# Side-chain preferences of a minibinder against a DUF1311 domain-containing protein

The target is a DUF1311 domain-containing protein from Pseudomonadota.

Target sequence: MRVDGMRAGLLCAALVTGWPATAAESAGDYGGSLSRVYLAHQRLLAVRDACDRAFPAQAKANEKAYAAWRARHKALLAELDARVAMMIRGSSKDEKDYMRNIGKYEGTILEYRNGERDDLLAQPRDGMEQGCADYRSYLTGSGSDFTKEYADELRELRKRKLPQE

Starting minibinder: MRKLIRSVRLKELLKLKLDDIDLDELLDDYEELWDEFKEDIDDSDDDLEELGEVDTDDYVFTFFYDKEDGQTYVAVFKKSDDE

Folding the sequences together gives this model.
């Protein structure tokens, strides 16, 4: 039996409504594009954490698969981090507000990841084992290339220049 | 020059692995800043208050209290030789 929650953990789950999603809706196409790509990566982290906890014997395999994926996406992930910082600075009144808003954002992202992890861990174990095997296969497959899967979002994001580009 | 490297909630500061930091001493310094601030908390008009800084060899920690959510935030700056 297939567990939809683990498949949704592979980027099919509905976006969590909250600060990043709300900001994306308020910022139109740019904010929505950033939220979709950024949260997709956060869900990959949540799935890994859930799988490592539920099946500790698989933790090294999960780490290896994710590390290879992360290495292939290093430049993209750095770009996403810079764009989040630019968004937060643009909505901040001054430097003090900016520093506080970064901290609120980091906390919100952590709560999102932990919530996604805990939801996955609450699911039946049989479906979760298959979903964790699917996670590793996804990370090594061609469907995990964010530059292709989120090409439209990245095109929208790149309409705005980063500082120092 | 100093560079902002992290901004976290205070409870998350203890989970950071920062080089050469005595966390007990840092928290004592924070509590001193908080004790001074809490006496004036009702007098402040701002929703976000800077409590002060703790300056160490490699880092500067700036503490902020957000009245709206009741949380203390910490901005962590790394000192560098202009690189």
């Amino acid at each position: 039996m297939r567990v939809d929650g683990m498949r949704a953990g592979l980027l099919c789950a509905a976006l969590v409504t909250g600060w990043p999603a709300t900001a994306a809706e308020s910022a139109g196409d740019y904010g929505g594009s950033l939220s979709r790509v950024y949260l997709a990566h956060q869900r990959l982290l949540a799935v890994r954490d859930a799988c490592d906890r539920a099946f500790p014997a698989q933790a090294k395999a999960n780490e290896k698969a994710y590390a290879a994926w992360r290495a292939r996406h290093k430049a993209l992930l750095a770009e996403l981090d810079a764009r989040v910082a630019m968004m937060i600075r643009g909505s901040s009144k001054d430097e003090k507000d900016y520093m506080r808003n970064i901290g609120k954002y980091e906390g919100t992202i952590l709560e999102y990841r932990n919530g996604e992890r805990d939801d996955l861990l609450a699911q039946p174990r049989d479906g979760m084992e298959q979903g964790c095997a699917d996670y590793r296969s996804y990370l090594t497959g061609s469907g995990s290339d964010f530059t292709k899967e989120y090409a439209d979002e990245l095109r929208e994001l790149r309409k705005r220049k980063l500082p120092q580009e | 020059m100093r560079k902002l490297i992290r901004s976290v909630r205070l409870k998350e500061l203890l989970k950071l692995k920062l080089d050469d930091i005595d966390l007990d001493e840092l928290l004592d310094d924070y509590e001193e800043l908080w004790d001074e601030f809490k006496e004036d908390i009702d007098d402040s008009d701002d929703d976000l208050e800077e409590l002060g800084e703790v300056d160490t060899d490699d880092y500067v920690f700036t503490f902020f209290y957000d009245k709206e959510d009741g949380q203390t935030y910490v901005a962590v700056f790394k000192k560098s030789d202009d690189e």

All structures and outcomes here are a prediction model's reading of the interface, and none is a laboratory measurement.

## The binder's loops

The first mutant, K15E/D46E, comes out ahead of the starting design in the prediction and becomes the baseline. Both substitutions lie in binder loops. K15 has no steady contact, whereas E15 grazes target L110. Position 46 gives up a faint contact with target K96, and binder D66 loses its salt bridge to target K104. These changes do not explain the gain.

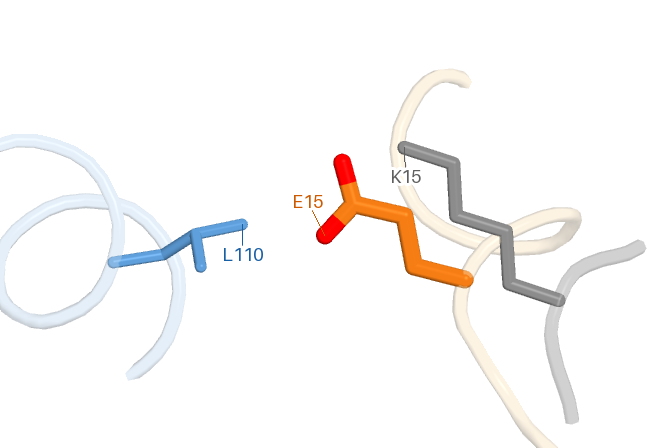
K15E beside target L110, with the old side chain in gray, the new one in orange and target residues in blue. The close-ups each come from a single predicted structure, whose polar contacts are dashed; the text counts only contacts that most of the models share.

E12K/E15K is predicted to diminish binding sharply, and the model cannot place the mutant with confidence. In the baseline, binder E12 rests against target L110 and E15 brushes it. Because the starting design binds in the model with lysine at 15, charge reversal at 12, or the added positive charge as a whole, is the likelier cause.

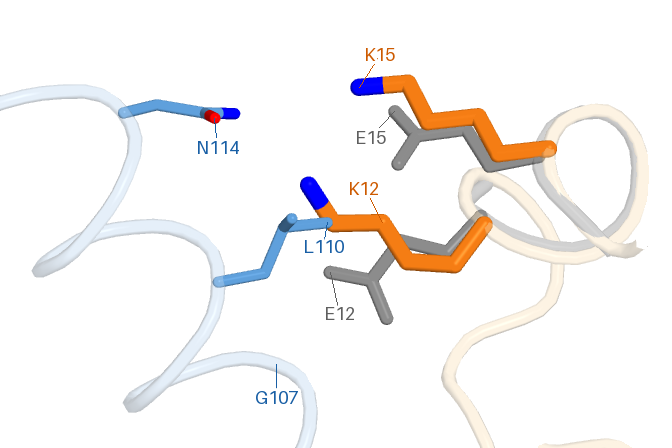
E12K/E15K laid onto the earlier design's pose, near target G107, L110 and N114.

## Strand contacts along the target's helical face

With R9S/F77M, predicted binding is much weaker. R9, on the binder's first strand, lies across target G107 and forms a salt bridge with target E111, while F77, on the fourth, presses on target M99. Serine has neither arginine's reach nor its charge, and methionine replaces a rigid ring with a flexible chain. Either loss could account for the lack of a reliable placement.

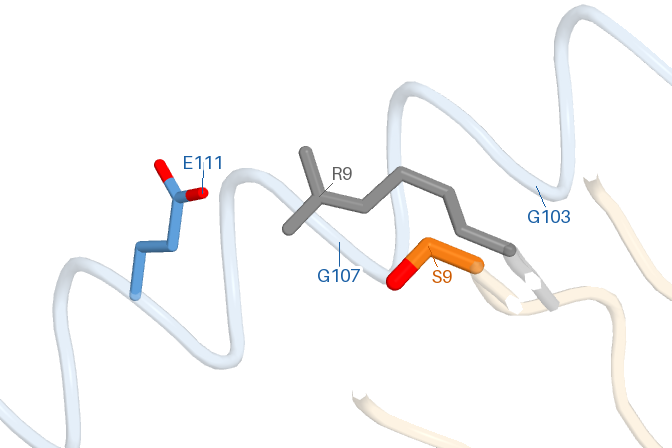
R9S with target G103, G107 and E111.

K11Y/L48D is expected to reduce affinity severely and yields no dependable structure. Binder loop residue K11 only skims target E111. L48, on the second strand, hydrogen-bonds through its backbone to target K96 and lies against K96 and R100. Aspartate might seem to suit these basic residues, but their long hydrocarbon stems may prefer a nonpolar neighbor.

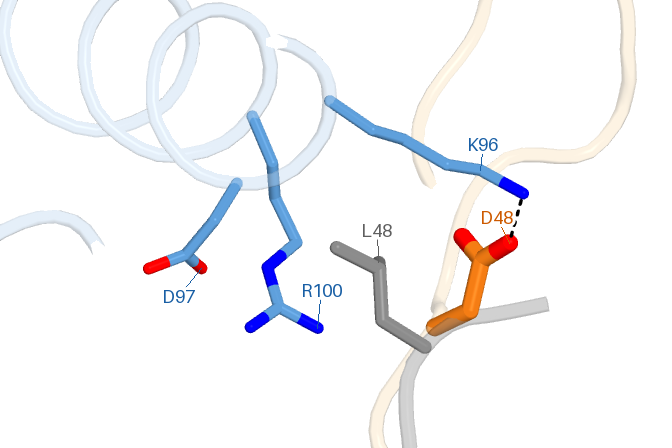
L48D with target K96, D97 and R100.

R9K/Y73F falls far behind in the prediction, its docking left uncertain. Lysine keeps the charge of binder R9 but is shorter and lacks the flat guanidinium group that pairs with target E111. Phenylalanine keeps the ring of Y73, which lies on the fourth strand over target R100, G103 and K104, but drops its hydroxyl. Even conservative substitutions can evidently be costly, although their shares cannot be separated here.

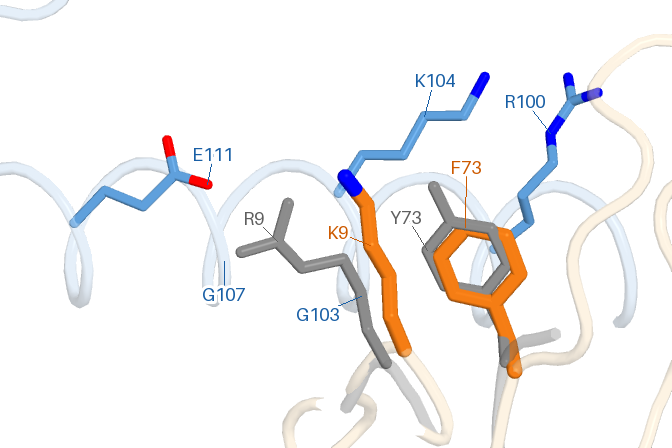
Y73F and R9K with target R100, G103, K104, G107 and E111.

E12P/E50Q is predicted to destabilize the complex greatly, leaving no trustworthy arrangement. Proline removes a charge and restricts the backbone of the binder loop that meets target L110. On the second strand, E50 has only marginal contact with target K96, but neutral glutamine would forfeit any longer-range attraction to that lysine.

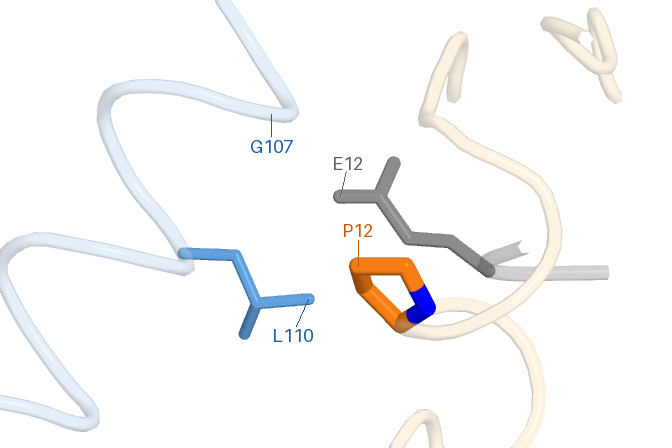
E12P with target G107 and L110.

For R9Y/E15L, predicted binding is far weaker and the binder's position is unresolved. Tyrosine could in principle cover target G107, but it cannot reproduce the salt bridge from binder R9 to target E111. Leucine at 15 offers a hydrophobic partner for target L110, and any benefit from this fails to rescue the mutant.

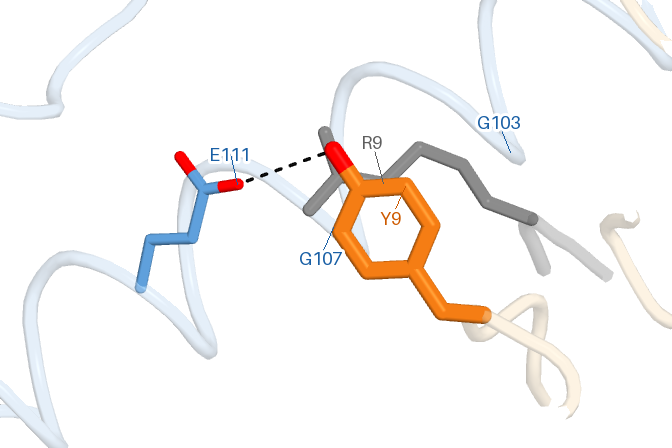
R9Y with target G103, G107 and E111.

R6E/F64T is expected to reduce affinity markedly, with no settled binding mode. R6, on the binder's first strand, lightly touches target E106, so glutamate would bring like charges together. F64, on the third strand, covers target K96 and M99, and the small, polar threonine would probably leave much of that surface bare.

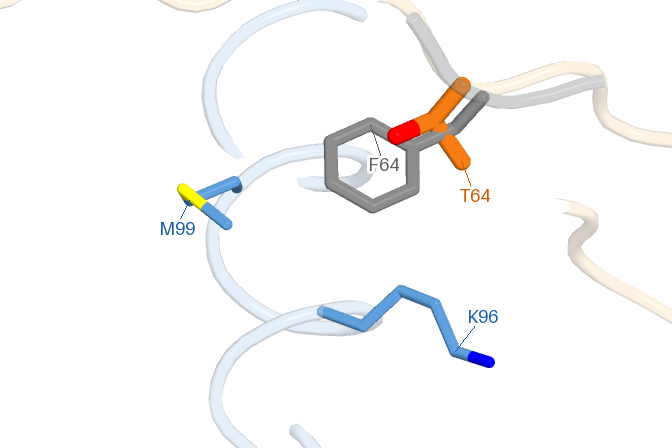
F64T with target K96 and M99.

R9H/L48Y comes out well behind in the prediction and cannot be docked convincingly. Histidine is short and mostly neutral, a poor substitute for binder R9 opposite target E111. Tyrosine at 48 puts a broad ring where leucine fits against target K96 and R100, and may disturb the backbone hydrogen bond there.

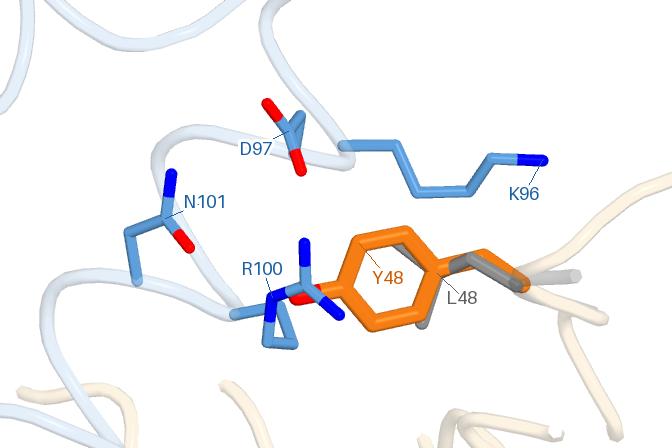
L48Y laid onto the earlier design's pose, near target K96, D97, R100 and N101.

S7M/E12F is predicted to diminish binding heavily, and the interface becomes uncertain. S7, on the binder's first strand, hydrogen-bonds to the backbone of target M99 and G103 and touches I102. So close to the helix, there is probably little room for methionine. Phenylalanine at 12 could suit target L110 chemically, but it adds bulk and removes the loop residue's negative charge.

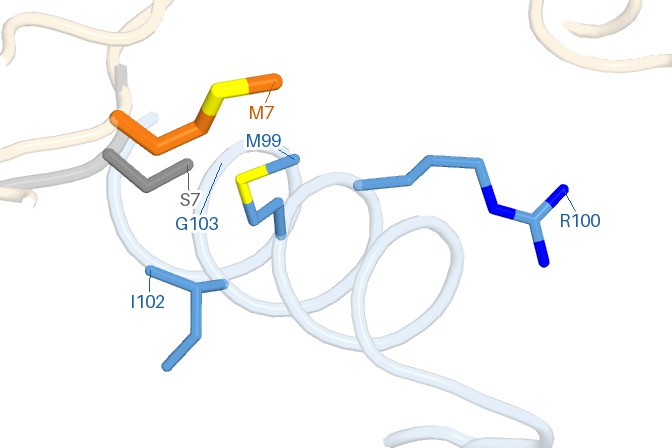
S7M with target M99, R100, I102 and G103.

With E50K/A75G, predicted binding is again much weaker, and no clear complex emerges. Lysine at binder position 50 would place a positive charge near target K96. A75, on the fourth strand, sets its methyl group against target M99; glycine removes that contact and tends to loosen a β-strand.

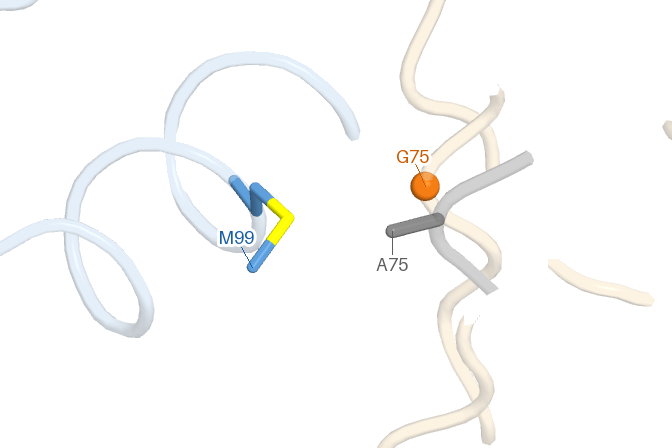
A75G with target M99.

V8I/L48E is predicted to destabilize the complex substantially, with no credible docking. V8, on the binder's first strand, hardly contacts target G103, and isoleucine adds just one carbon. Suspicion therefore falls on glutamate at 48, which, like aspartate, replaces leucine's nonpolar contact with target K96 and R100 with a charged group.

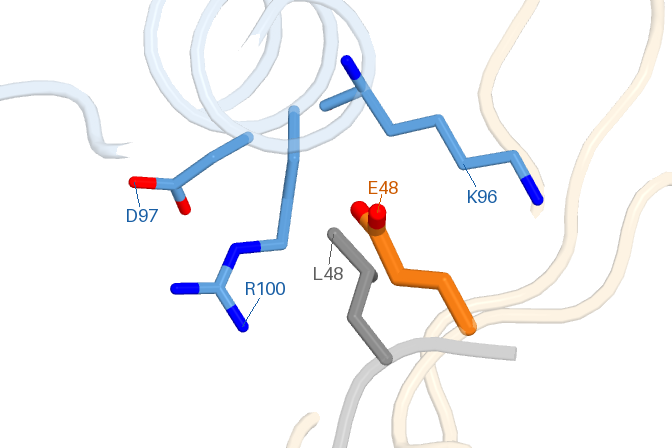
L48E with target K96, D97 and R100.

R9M/L27Q lands far behind in the prediction, its orientation undetermined. L27, in the binder's first helix, makes no steady target contact, although glutamine could affect the fold. Methionine retains much of R9's length without its charge. Together with the other substitutions at 9, this suggests that arginine's particular pairing with target E111 matters.

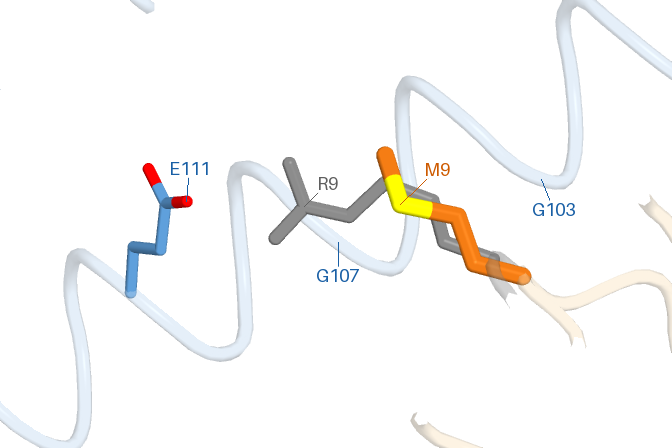
R9M with target G103, G107 and E111.

## Around target M99 and K96

L4F/S7A is predicted to boost binding and becomes the baseline. Both positions are on the binder's first strand. L4 touches only target M99, whereas the F4 ring also reaches Y98 and I102. A7 gives up serine's hydrogen bonds but stays against target I102. Broader hydrophobic contact plausibly outweighs the polar loss, though neither substitution is tested alone. Binder E12 now sits close to the like-charged target E111.

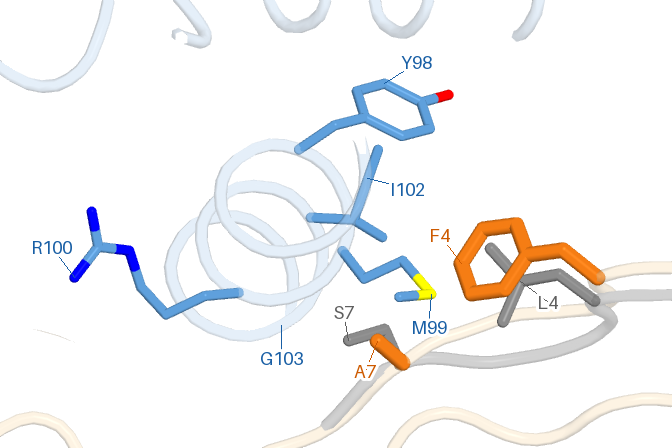
S7A and L4F with target Y98, M99, R100, I102 and G103.

K11R/L48Y is expected to reduce affinity greatly, and the model finds no convincing fit. Arginine preserves the charge of binder K11 at the fringe of target E111, a mild change. Tyrosine at 48 has now fared badly with different partners, which suggests that the site beside target K96 and R100 is sensitive to shape as well as polarity.

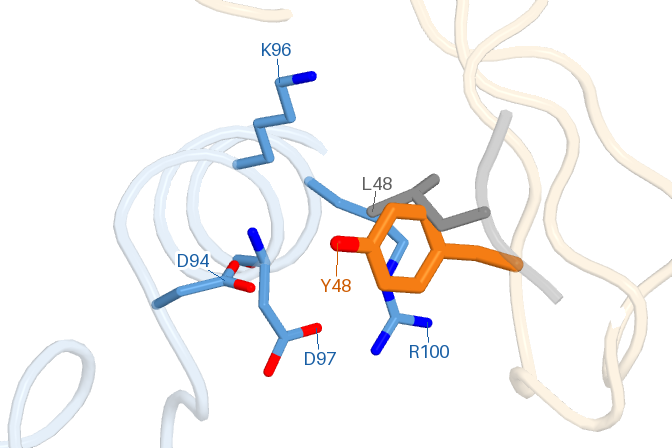
L48Y with target D94, K96, D97 and R100.

For L48E/A75I, predicted binding is far weaker and the geometry is unreliable. Glutamate again displaces the leucine facing target K96 and R100. Isoleucine at binder position 75 may crowd target M99 where alanine fits. Since both the glycine and isoleucine mutants also carry another suspect substitution, a strict size requirement at 75 remains tentative.

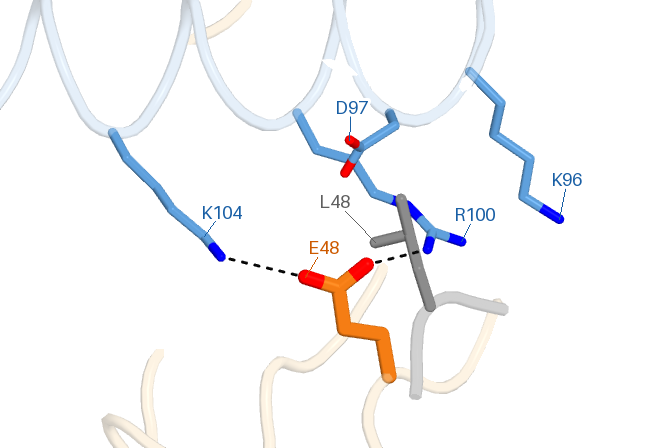
L48E with target K96, D97, R100 and K104.

## The first strand and its adjoining loop

V8L/E12D is expected to enhance affinity and is carried forward as the baseline. Binder L8, like valine, only grazes target G103. D12 keeps the contact with target L110 but no longer lies close to E111, so the shorter side chain may relieve repulsion while preserving the loop's charge. Elsewhere, binder A7 gains contact with target M99 and F4 loses I102. The gain cannot be assigned to either substitution alone.

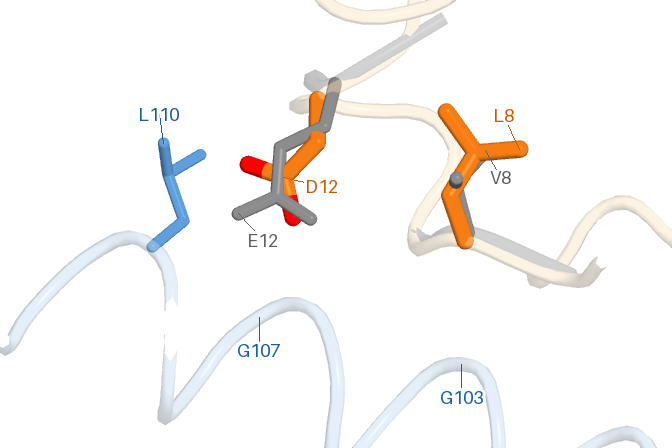
E12D and V8L with target G103, G107 and L110.

A7L/F64L is predicted to diminish binding severely, leaving no well-defined complex. Binder A7 nestles against target M99 and I102, where leucine, like methionine, is probably too large. Leucine at 64 remains hydrophobic but lacks the aromatic face that covers target K96 and M99.

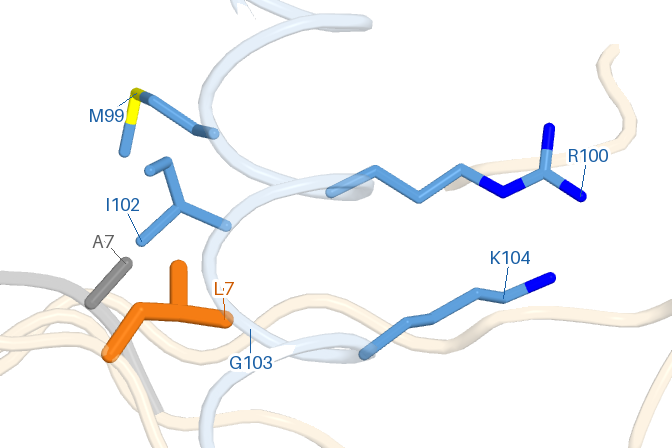
A7L with target M99, R100, I102, G103 and K104.

## The interface as a whole

The best design is the V8L/E12D mutant, which differs from the start by L4F/S7A/V8L/E12D/K15E/D46E. Its predicted binding is much stronger than that of the starting design, and its interface is modelled with confidence.

Final sequence: MRKFIRALRLKDLLELKLDDIDLDELLDDYEELWDEFKEDIDDSDEDLEELGEVDTDDYVFTFFYDKEDGQTYVAVFKKSDDE

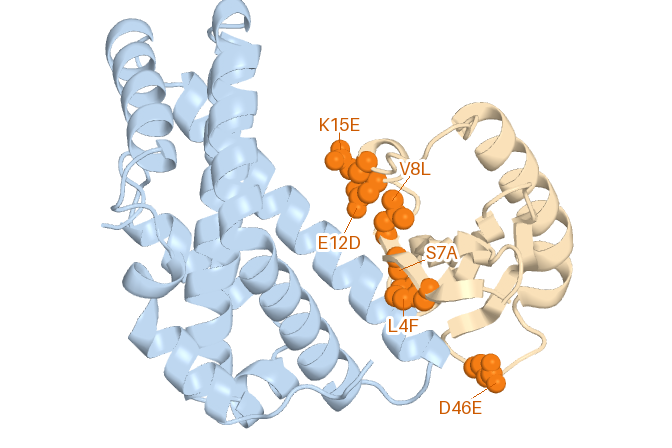
The final complex, with the target in pale blue, the binder in pale orange and side chains that differ from the start as orange spheres.

The predictions favor a hydrophobic cradle for target M99, built from binder F4, A7, F64, A75 and F77. Aromatic rings suit 4, 64 and 77, while 7 and probably 75 call for a small side chain. Target K96 and R100 favor leucine at 48, with its backbone hydrogen bond to K96, and binder D66 supplies a salt bridge to R100. Binder Y73 covers target R100, G103 and K104. Farther along, target G107 and E111 favor arginine at 9, and target L110 is met by binder D12 and E15, with the shorter acid at 12 staying clear of E111.

The predictions argue against replacing R9, placing acids or tyrosine at 48, enlarging 7, or removing the ring at 64. Lysine, proline and phenylalanine at 12 also appear only in much poorer mutants. Because every substitution is tested in a pair, these preferences are best supported where the pattern recurs with different partners, above all at binder positions 9 and 48.